The starting design is a 119-residue nanobody modelled against a Rhodobacterales protein that contains an alkaline proteinase inhibitor/outer membrane lipoprotein Omp19 domain.

Target sequence: MRALLLLLTLATPVRAQDAITADEFQAHVEGRTLTYGAPGQPPYGIEHYFPNRRVIWAFLGSDDCLEGTWHAKGPPESPAICFDYEDDLGPQCWRFFRDGDGLRAEFLGEGGGLTLYELKDEENGLVCGGVGV

Starting nanobody: QVQLQESGGGLVQAGGSLRLSCAASGYTSSIVSMGWYRQAPGKEREFVAAIARNGNTWYADSVKGRFTISRDNAKNTVYLQMNSLKPEDTAVYYCAADVPRGNIAIFYWGQGTQVTVSS

Co-folded model of the target and the binder:
């Protein structure tokens, strides 16, 4: 007699991580210089967060910094954090999530699928026009 | 628009060396970094090395100490000196260039050059 073993795979739902709010984002980033990247890749870029939601961004190894501001859009419990830089490309929006003690950022723009993580062991500062920030 | 052309691939015995070249043309002044990626059959493309406009370099752990990236700014060319080659280094090697667009980068890719390391 062949015993038919019915394996009930308990599919545990993958719990969607809630995006952080604008206040949580501001509390995390304000006054800090954060380096973003992906695992196994060179660092992508560095952003400094000033008071009043001002920012300066630079790509890895670039001395050409972009000054801008950020603001929140959409539902307060799951906002898009949108950056307006002085490059006339319009706002670029991200959704932020906690990743341990740091952040994970998902790009919401056309072409999607870009995910960046706050890198914890980076000590590089921004250098804009030969002046450190 | 940026165009990238790799050269210098080939067959080499384990323990040997190769030097890859990647010449950039087009709007090269907009490039903020150039680098090398590789893809072995049935595997995902992986990072190998990069050099930024300011001269900073990065290497994958698997190649650190064996590979050296360098740039000739007058020729808009990056080089990958590959020493102490292993069979695991066998892959198609792709040159890449990063061009900023806001806080995202547009990647340009070369067509790739085959590197085969025989035992």
């Amino acid at each position: 007699m062949r015993a038919l073993l019915l394996l009930l795979t308990l599919a545990t739902p993958v719990r969607a991580q809630d995006a952080i709010t604008a206040d949580e984002f501001q509390a995390h980033v304000e006054g800090r210089t954060l380096t973003y990247g992906a695992p196994g890749q060179p660092p992508y870029g560095i952003e400094h967060y000033f008071p009043n939601r001002r920012v300066i961004w630079a790509f890895l190894g670039s001395d050409d910094c972009l000054e801008g501001t950020w603001h929140a859009k959409g539902p307060p419990e799951s906002p898009a954090i949108c950056f307006d830089y002085e490059d006339d490309l319009g706002p670029q929006c991200w959704r932020f999530f906690r990743d341990g003690d740091g952040l994970r950022a998902e790009f919401l723009g056309e072409g999607g699928g870009l995910t960046l993580y706050e890198l914890k062991d980076e000590e590089n500062g921004l250098v804009c026009g030969g002046v450190g920030v | 628009q940026v165009q990238l052309q790799e050269s210098g691939g080939g067959l080499v015995q384990a323990g040997g060396s190769l030097r890859l070249s990647c010449a950039a043309s087009g709007y090269t002044s907009s490039i903020v970094s150039m680098g090398w990626y590789r893809q072995a059959p049935g595997k995902e493309r992986e990072f190998v090395a990069a050099i930024a406009r300011n001269g900073n370099t990065w290497y994958a752990d698997s190649v650190k100490g064996r590979f050296t990236i360098s740039r000739d700014n007058a020729k808009n060319t990056v080089y990958l000196q590959m020493n102490s080659l292993k069979p695991e280094d066998t892959a198609v090697y792709y040159c890449a260039a990063d061009v900023p667009r806001g806080n995202i980068a547009i990647f340009y890719w070369g067509q790739g050059t085959q590197v085969t390391v025989s035992s």

All structures and binding effects here come from computation, not experiment. Residues are numbered sequentially along each chain rather than by an antibody scheme, and every mutation is in the binder.

The binder's CDR3 loop lies against a largely aromatic patch on the target's strands, including Tyr44, Trp57, Phe59, Tyr85, Trp94 and Phe107. CDR1 and CDR2 meet the target loop running from Leu60 to Asp64, while the binder's framework residues Tyr37 and Phe47 touch target Gln41 and Pro42. This sequence is the initial working design, the one from which mutants are made and against which they are judged.

## Mutant 1: Trp58→Ile

Q: Trp58 in CDR2 rests against target Pro42, Pro43 and Leu60. How does Trp58→Ile alter recognition of the target?

A: Predicted recognition worsens, so Trp58 stays. The mutant cannot be placed reliably on the target, leaving its contacts unknown. Aromatic rings stack well on prolines, and isoleucine probably cannot cover the same surface.

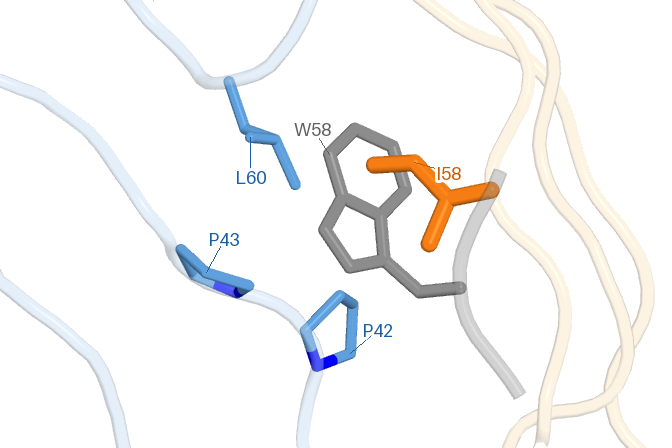
Trp58→Ile, with the old side chain in gray, the new one in orange, and target Pro42, Pro43 and Leu60 in blue. Dashes in these pictures mark polar contacts in a single prediction; some don't hold up in repeat predictions, and the text doesn't count them.

## Mutant 2: Asn103→Arg

Q: Asn103 in CDR3 sits against target Trp57, Tyr85 and Trp94, with hydrogen bonds to the latter two and a backbone hydrogen bond to Gln92. Which direction does binding move with Asn103→Arg?

A: Upward, in the prediction, and this mutant becomes the working design. Arg103 adds a salt bridge to target Glu47, a hydrogen bond to Tyr49 and packing against Phe83. It keeps the earlier contacts except the hydrogen bond to Trp94, while binder Ala105 stops packing against target Tyr44. Arginine seems to suit the site because its long side chain can lie among the rings and still reach the acid.

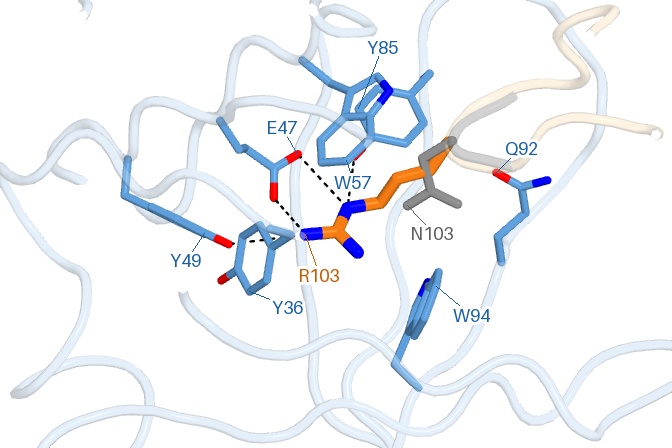
Asn103→Arg among target residues including Glu47, Tyr49, Trp57, Tyr85 and Trp94.

## Mutant 3: Arg103→Ile

Q: Binder Arg103 now pairs with target Glu47 and hydrogen-bonds to Tyr49 and Tyr85 within the aromatic patch. How does Arg103→Ile change binding?

A: It erodes predicted binding, and Arg103 is kept. Isoleucine still touches target Trp57, Tyr85 and Trp94, and its backbone bonds to Tyr44 and Gln92, but the salt bridge and side-chain hydrogen bonds vanish. Binder Arg101 also loses its backbone bond to target Gln92, while Ala105 regains packing against target Tyr44. Hydrophobic contact apparently cannot replace the polar interactions.

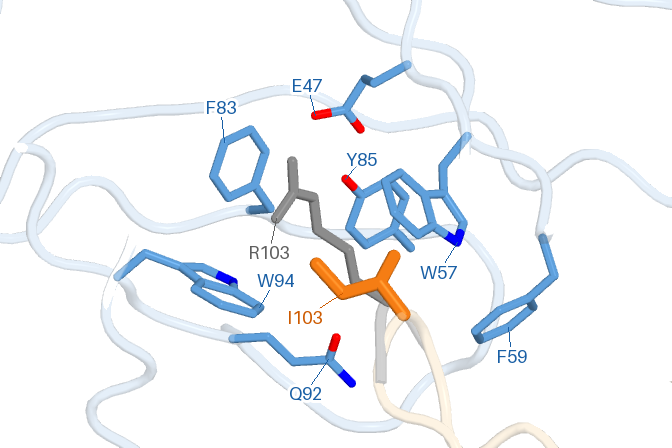
Arg103→Ile beside target Glu47, Trp57, Phe83, Tyr85 and Trp94.

## Mutant 4: Asn54→Ile and Ala105→Phe

Q: Asn54 in CDR2 hydrogen-bonds to the backbone of target Gly61. Ala105 in CDR3 touches target Phe59 and bonds through its backbone to Tyr44. Do Asn54→Ile and Ala105→Phe make the binder any weaker or stronger?

A: Neither; predicted binding is about equivalent, and the working design stands. Ile54 gives up the hydrogen bonds but lies along target Gly61, Ser62 and Asp63. Phe105 adds packing against target Tyr44, and binder Val32 gains contact with target Ser62. Both mutations may be tolerated, or a gain may offset a loss.

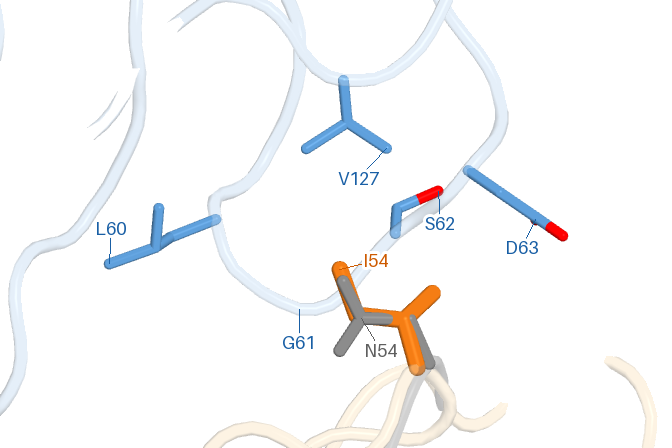
Asn54→Ile beside target Leu60, Gly61, Ser62 and Asp63.

## Mutant 5: Gly102→Leu

Q: Gly102 in CDR3 makes a backbone hydrogen bond to target Asp87. How does Gly102→Leu alter the way the binder recognises the target?

A: Modelled recognition worsens sharply, and glycine stays. No dependable bound structure emerges. A leucine side chain may find no room here, or the loop may need a backbone shape that glycine adopts more easily.

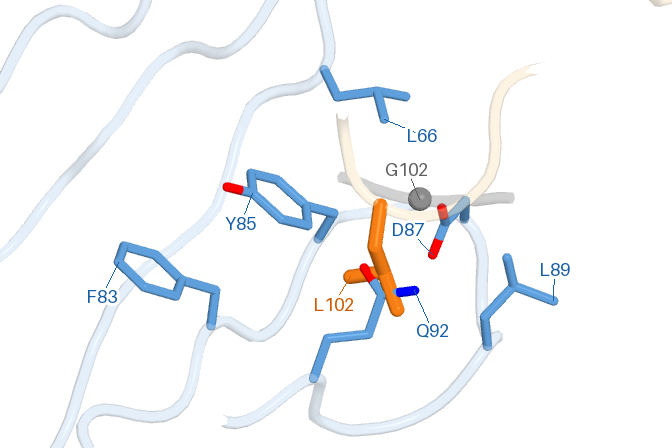
Gly102→Leu laid onto the working design's pose, near target Leu66, Tyr85, Asp87, Leu89 and Gln92.

## Mutant 6: Trp58→Asp and Gly102→Ser

Q: Binder Trp58 covers target Pro42, Pro43 and Leu60, and binder Gly102 bonds to target Asp87. Which way does binding move with Trp58→Asp and Gly102→Ser?

A: Steeply downward, by prediction, so neither is kept. The binding geometry is too uncertain to give contacts. Aspartate is a poor chemical match for a nonpolar patch, and serine may crowd the glycine site, but their effects cannot be separated.

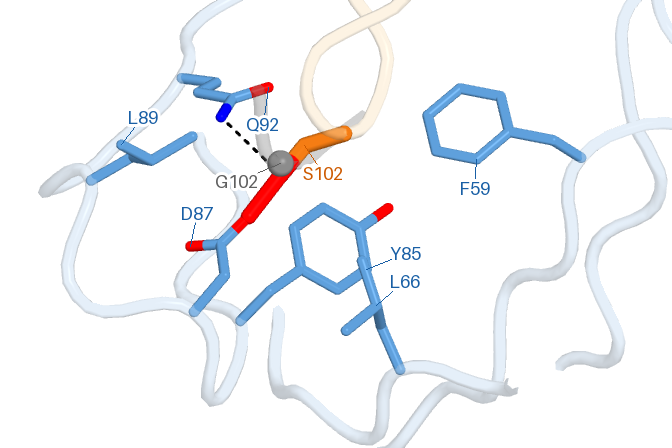
Gly102→Ser near target Phe59, Leu66, Tyr85, Asp87, Leu89 and Gln92.

## Mutant 7: Arg101→Thr

Q: Arg101 in CDR3 leans on target Leu89, and its backbone bonds to target Gln92. Briefly, what does Arg101→Thr do to binding?

A: It erodes computed binding, and Arg101 remains. Threonine preserves the backbone bond but loses the Leu89 contact, probably because it is too short to reach.

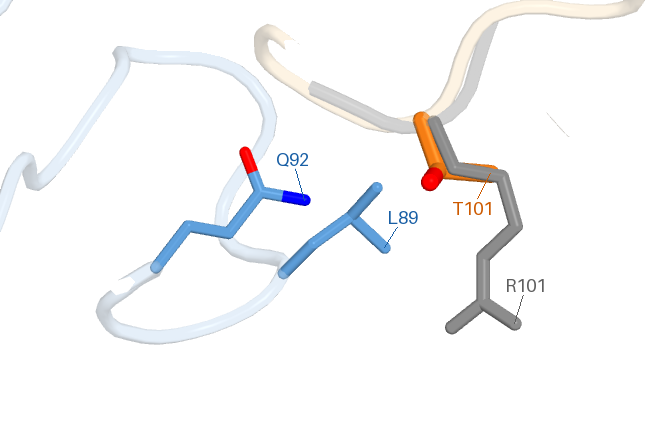
Arg101→Thr beside target Leu89 and Gln92.

## Mutant 8: Asn54→His and Ile104→Trp

Q: Binder Asn54 bonds to target Gly61, while Ile104 in CDR3 nestles against target Trp94, Phe107 and Leu114. Is the binder any weaker or stronger with Asn54→His and Ile104→Trp?

A: It is predicted to be much weaker, and both mutations are dropped. The modelled complex is not trustworthy enough to interpret. Tryptophan may overfill the hydrophobic site that holds isoleucine, although the histidine could also contribute.

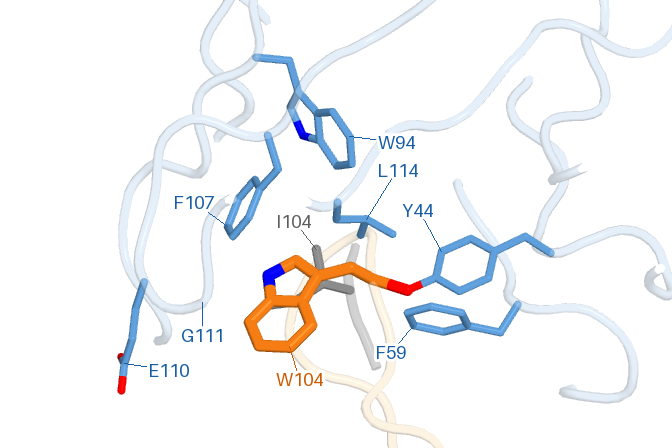
Ile104→Trp among target Tyr44, Phe59, Trp94, Phe107 and Leu114.

## Mutant 9: Ile31→Val and Val99→Ala

Q: Neither Ile31 in CDR1 nor Val99 in CDR3 touches the target consistently. How do Ile31→Val and Val99→Ala alter recognition?

A: Predicted recognition becomes far worse, so the working design is unchanged. The new residues make no lasting target contact either, while binder Phe47 and Ala105 gain packing against target Gln41 and Tyr44, respectively. These contacts do not explain the drop. Trimming the side chains may remove internal support for the binding loops.

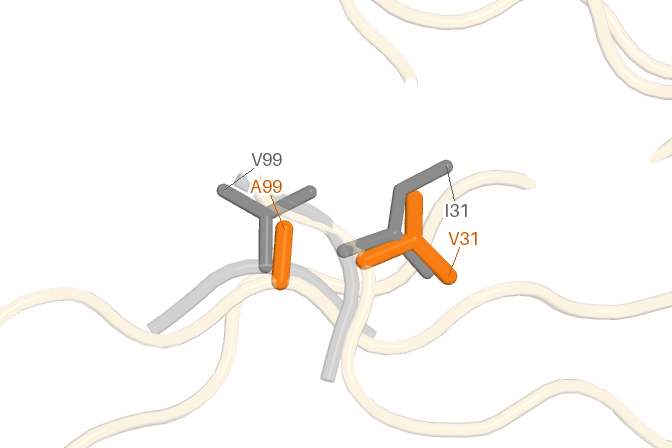
Ile31→Val and Val99→Ala, with no target residue close enough to be drawn.

## Mutant 10: Arg53→His and Trp58→Ile

Q: In CDR2, Arg53 forms a salt bridge with target Asp64, and Trp58 lies over target Pro42, Pro43 and Leu60. Which direction does binding move with Arg53→His and Trp58→Ile?

A: Far downward in the model, and neither is carried forward. No bound arrangement can be assigned with confidence. Trp58→Ile alone does less harm, which suggests that replacing the salt-bridging arginine adds a cost, though that single mutant is built on the starting design.

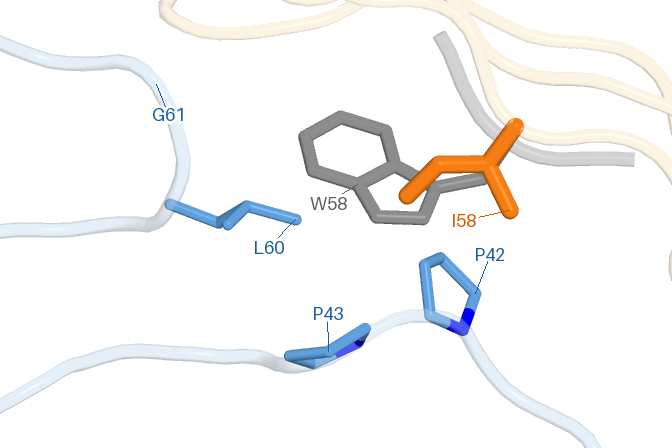
Trp58→Ile beside target Pro42, Pro43, Leu60 and Gly61.

## Mutant 11: Asn56→Thr and Arg103→His

Q: Asn56 in CDR2 has no consistent target partner, whereas binder Arg103 pairs with target Glu47 among the aromatic rings. In short, how do Asn56→Thr and Arg103→His change binding?

A: They reduce predicted binding and are set aside. Thr56 finds no steady partner either. His103 keeps the aromatic packing and hydrogen-bonds to target Glu47, Tyr85 and Trp94, but lacks the salt bridge and the bond to Tyr49. Shorter and mostly uncharged, histidine is probably an incomplete substitute for arginine, though an effect of Thr56 cannot be excluded.

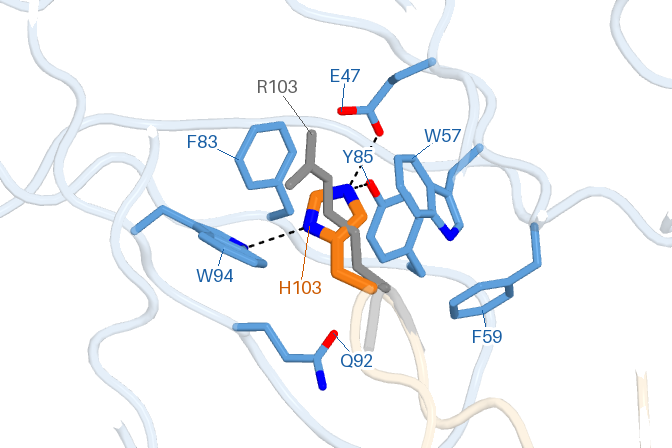
Arg103→His among target Glu47, Trp57, Phe83, Tyr85 and Trp94.

## Mutant 12: Asn56→Met and Asp98→Met

Q: Asn56 in CDR2 and Asp98 in CDR3 both lack a persistent target contact. Do Asn56→Met and Asp98→Met make the binder any weaker or stronger?

A: Much stronger, according to the prediction, and both enter the working design. Met98 packs against target Phe59, Met56 only grazes target Gly61 and Asn124, and binder Ala105 again packs against target Tyr44. Replacing a charge with a flexible nonpolar side chain next to Phe59 is a plausible reason, but the gain can be credited only to the pair.

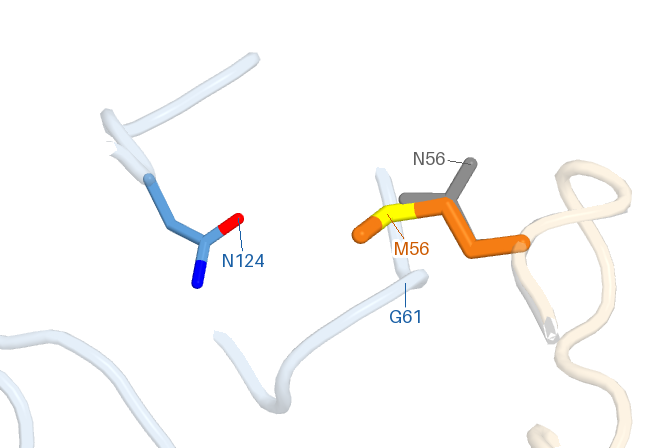
Asn56→Met near target Gly61 and Asn124.

## Mutant 13: Arg101→Ile and Ile104→Val

Q: Binder Arg101 touches target Leu89 and bonds through its backbone to Gln92, while binder Ile104 meets target Trp94, Phe107 and Leu114. How do Arg101→Ile and Ile104→Val alter recognition?

A: Computed recognition worsens, and neither is adopted. Ile101 keeps the backbone bond but loses Leu89, just as threonine does. Val104 retains the same partners, perhaps less snugly. The lost Leu89 contact is a likely contributor, though this pair does not isolate it.

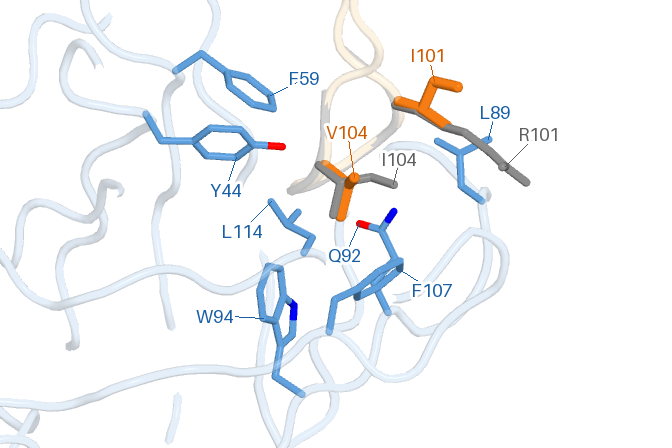
Arg101→Ile and Ile104→Val with target Leu89, Gln92, Trp94, Phe107 and Leu114.

## Mutant 14: Gly102→Ala

Q: In the current working design, Gly102 lightly brushes target Trp57, Phe59, Leu66, Asp87, Leu89 and Gln92. Which way does binding move with Gly102→Ala?

A: Predicted binding moves downward, so Gly102 is retained. Ala102 makes a backbone hydrogen bond to target Asp87, which does not account for the decline. Together with the larger drop for leucine, this suggests that even a methyl group crowds the site or strains the loop.

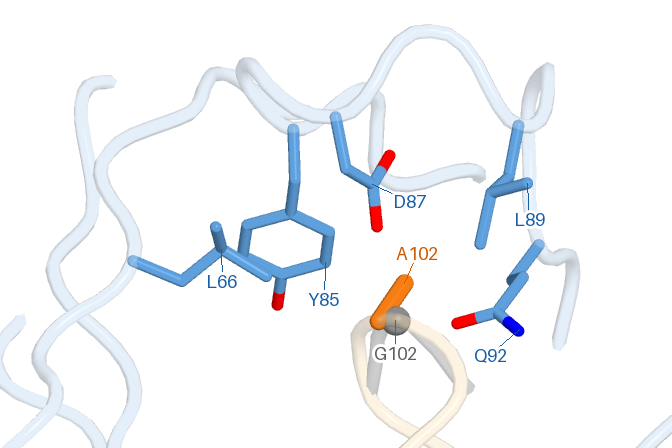
Gly102→Ala near target Leu66, Tyr85, Asp87, Leu89 and Gln92.

## Mutant 15: Ala50→Phe

Q: Ala50 in CDR2 only just reaches target Pro42. How does Ala50→Phe change binding?

A: It leaves modelled binding roughly as is, and Ala50 stays. Phe50 makes fuller contact with Pro42. That may add little because binder Phe47 and Trp58 already pack against this proline.

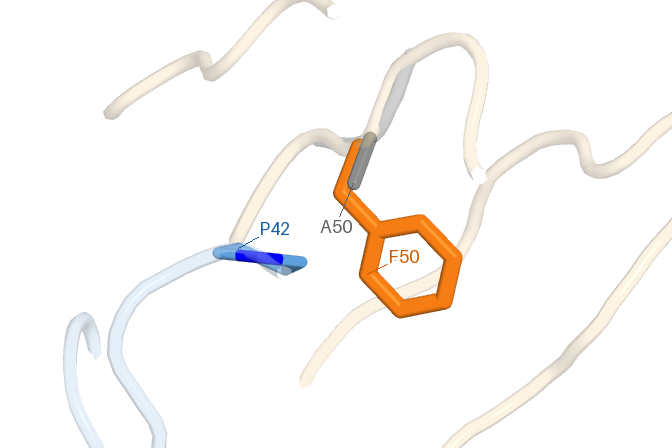
Ala50→Phe beside target Pro42.

## Mutant 16: Arg101→Phe

Q: Binder Arg101 lies against target Leu89, with its backbone bonded to target Gln92. Does Arg101→Phe make the binder any weaker or stronger?

A: Neither; it is predicted to be about equivalent, and Arg101 is kept. Phe101 preserves both contacts. Since threonine and isoleucine lose Leu89 in mutants that fare worse, reaching that leucine appears to matter more than carrying a charge.

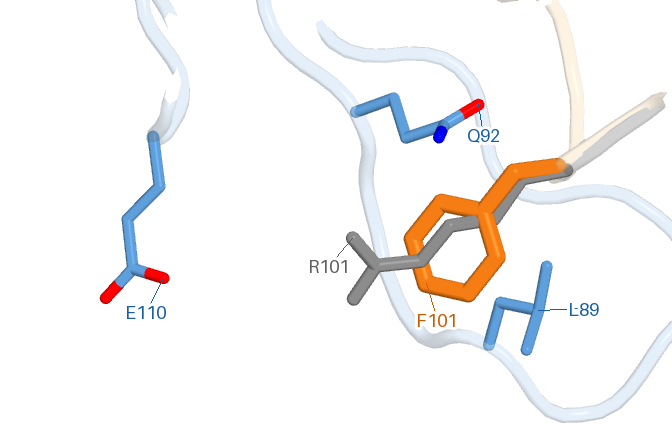
Arg101→Phe beside target Leu89, Gln92 and Glu110.

## The best design and what the target favors

The best design overall is mutant 12, which carries Asn56→Met, Asp98→Met and Asn103→Arg. It is predicted to bind far better than the starting design, and its interface is modelled with confidence.

Final sequence: QVQLQESGGGLVQAGGSLRLSCAASGYTSSIVSMGWYRQAPGKEREFVAAIARNGMTWYADSVKGRFTISRDNAKNTVYLQMNSLKPEDTAVYYCAAMVPRGRIAIFYWGQGTQVTVSS

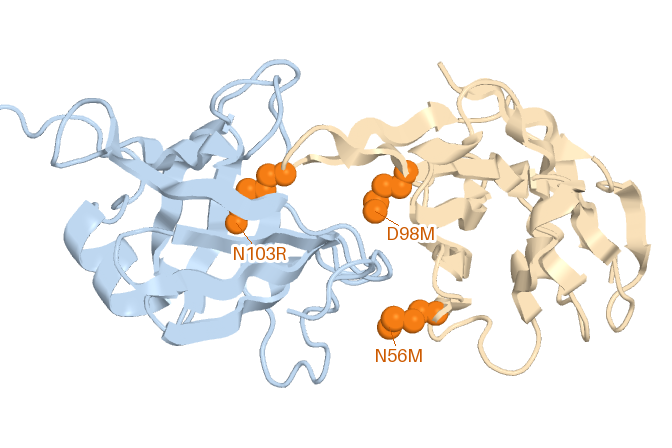
The whole final complex, with the target in pale blue, the binder in pale orange, and the side chains from Asn56→Met, Asp98→Met and Asn103→Arg as orange spheres.

In the binder's CDR3, the predictions favor arginine at 103, where it lies among the target's aromatic rings and pairs with Glu47. They favor glycine at 102 and, at 101, a side chain that reaches target Leu89, such as arginine or phenylalanine. Isoleucine at 104 suits target Trp94, Phe107 and Leu114, although its alternatives appear only in double mutants. Methionines at 56 and 98 are favored together, with Met98 lying against target Phe59.

In CDR2, the predictions favor tryptophan's broad ring at 58, over target Pro42, Pro43 and Leu60, and probably arginine at 53, opposite target Asp64. Added bulk at binder position 50, or at 54 and 105 together, brings no clear predicted gain.

The models argue against adding a side chain at binder position 102, putting a short or β-branched residue at 101, or giving up Arg103 or Trp58. They also disfavor trimming binder Ile31 and Val99 together, even though neither holds a steady contact with the target.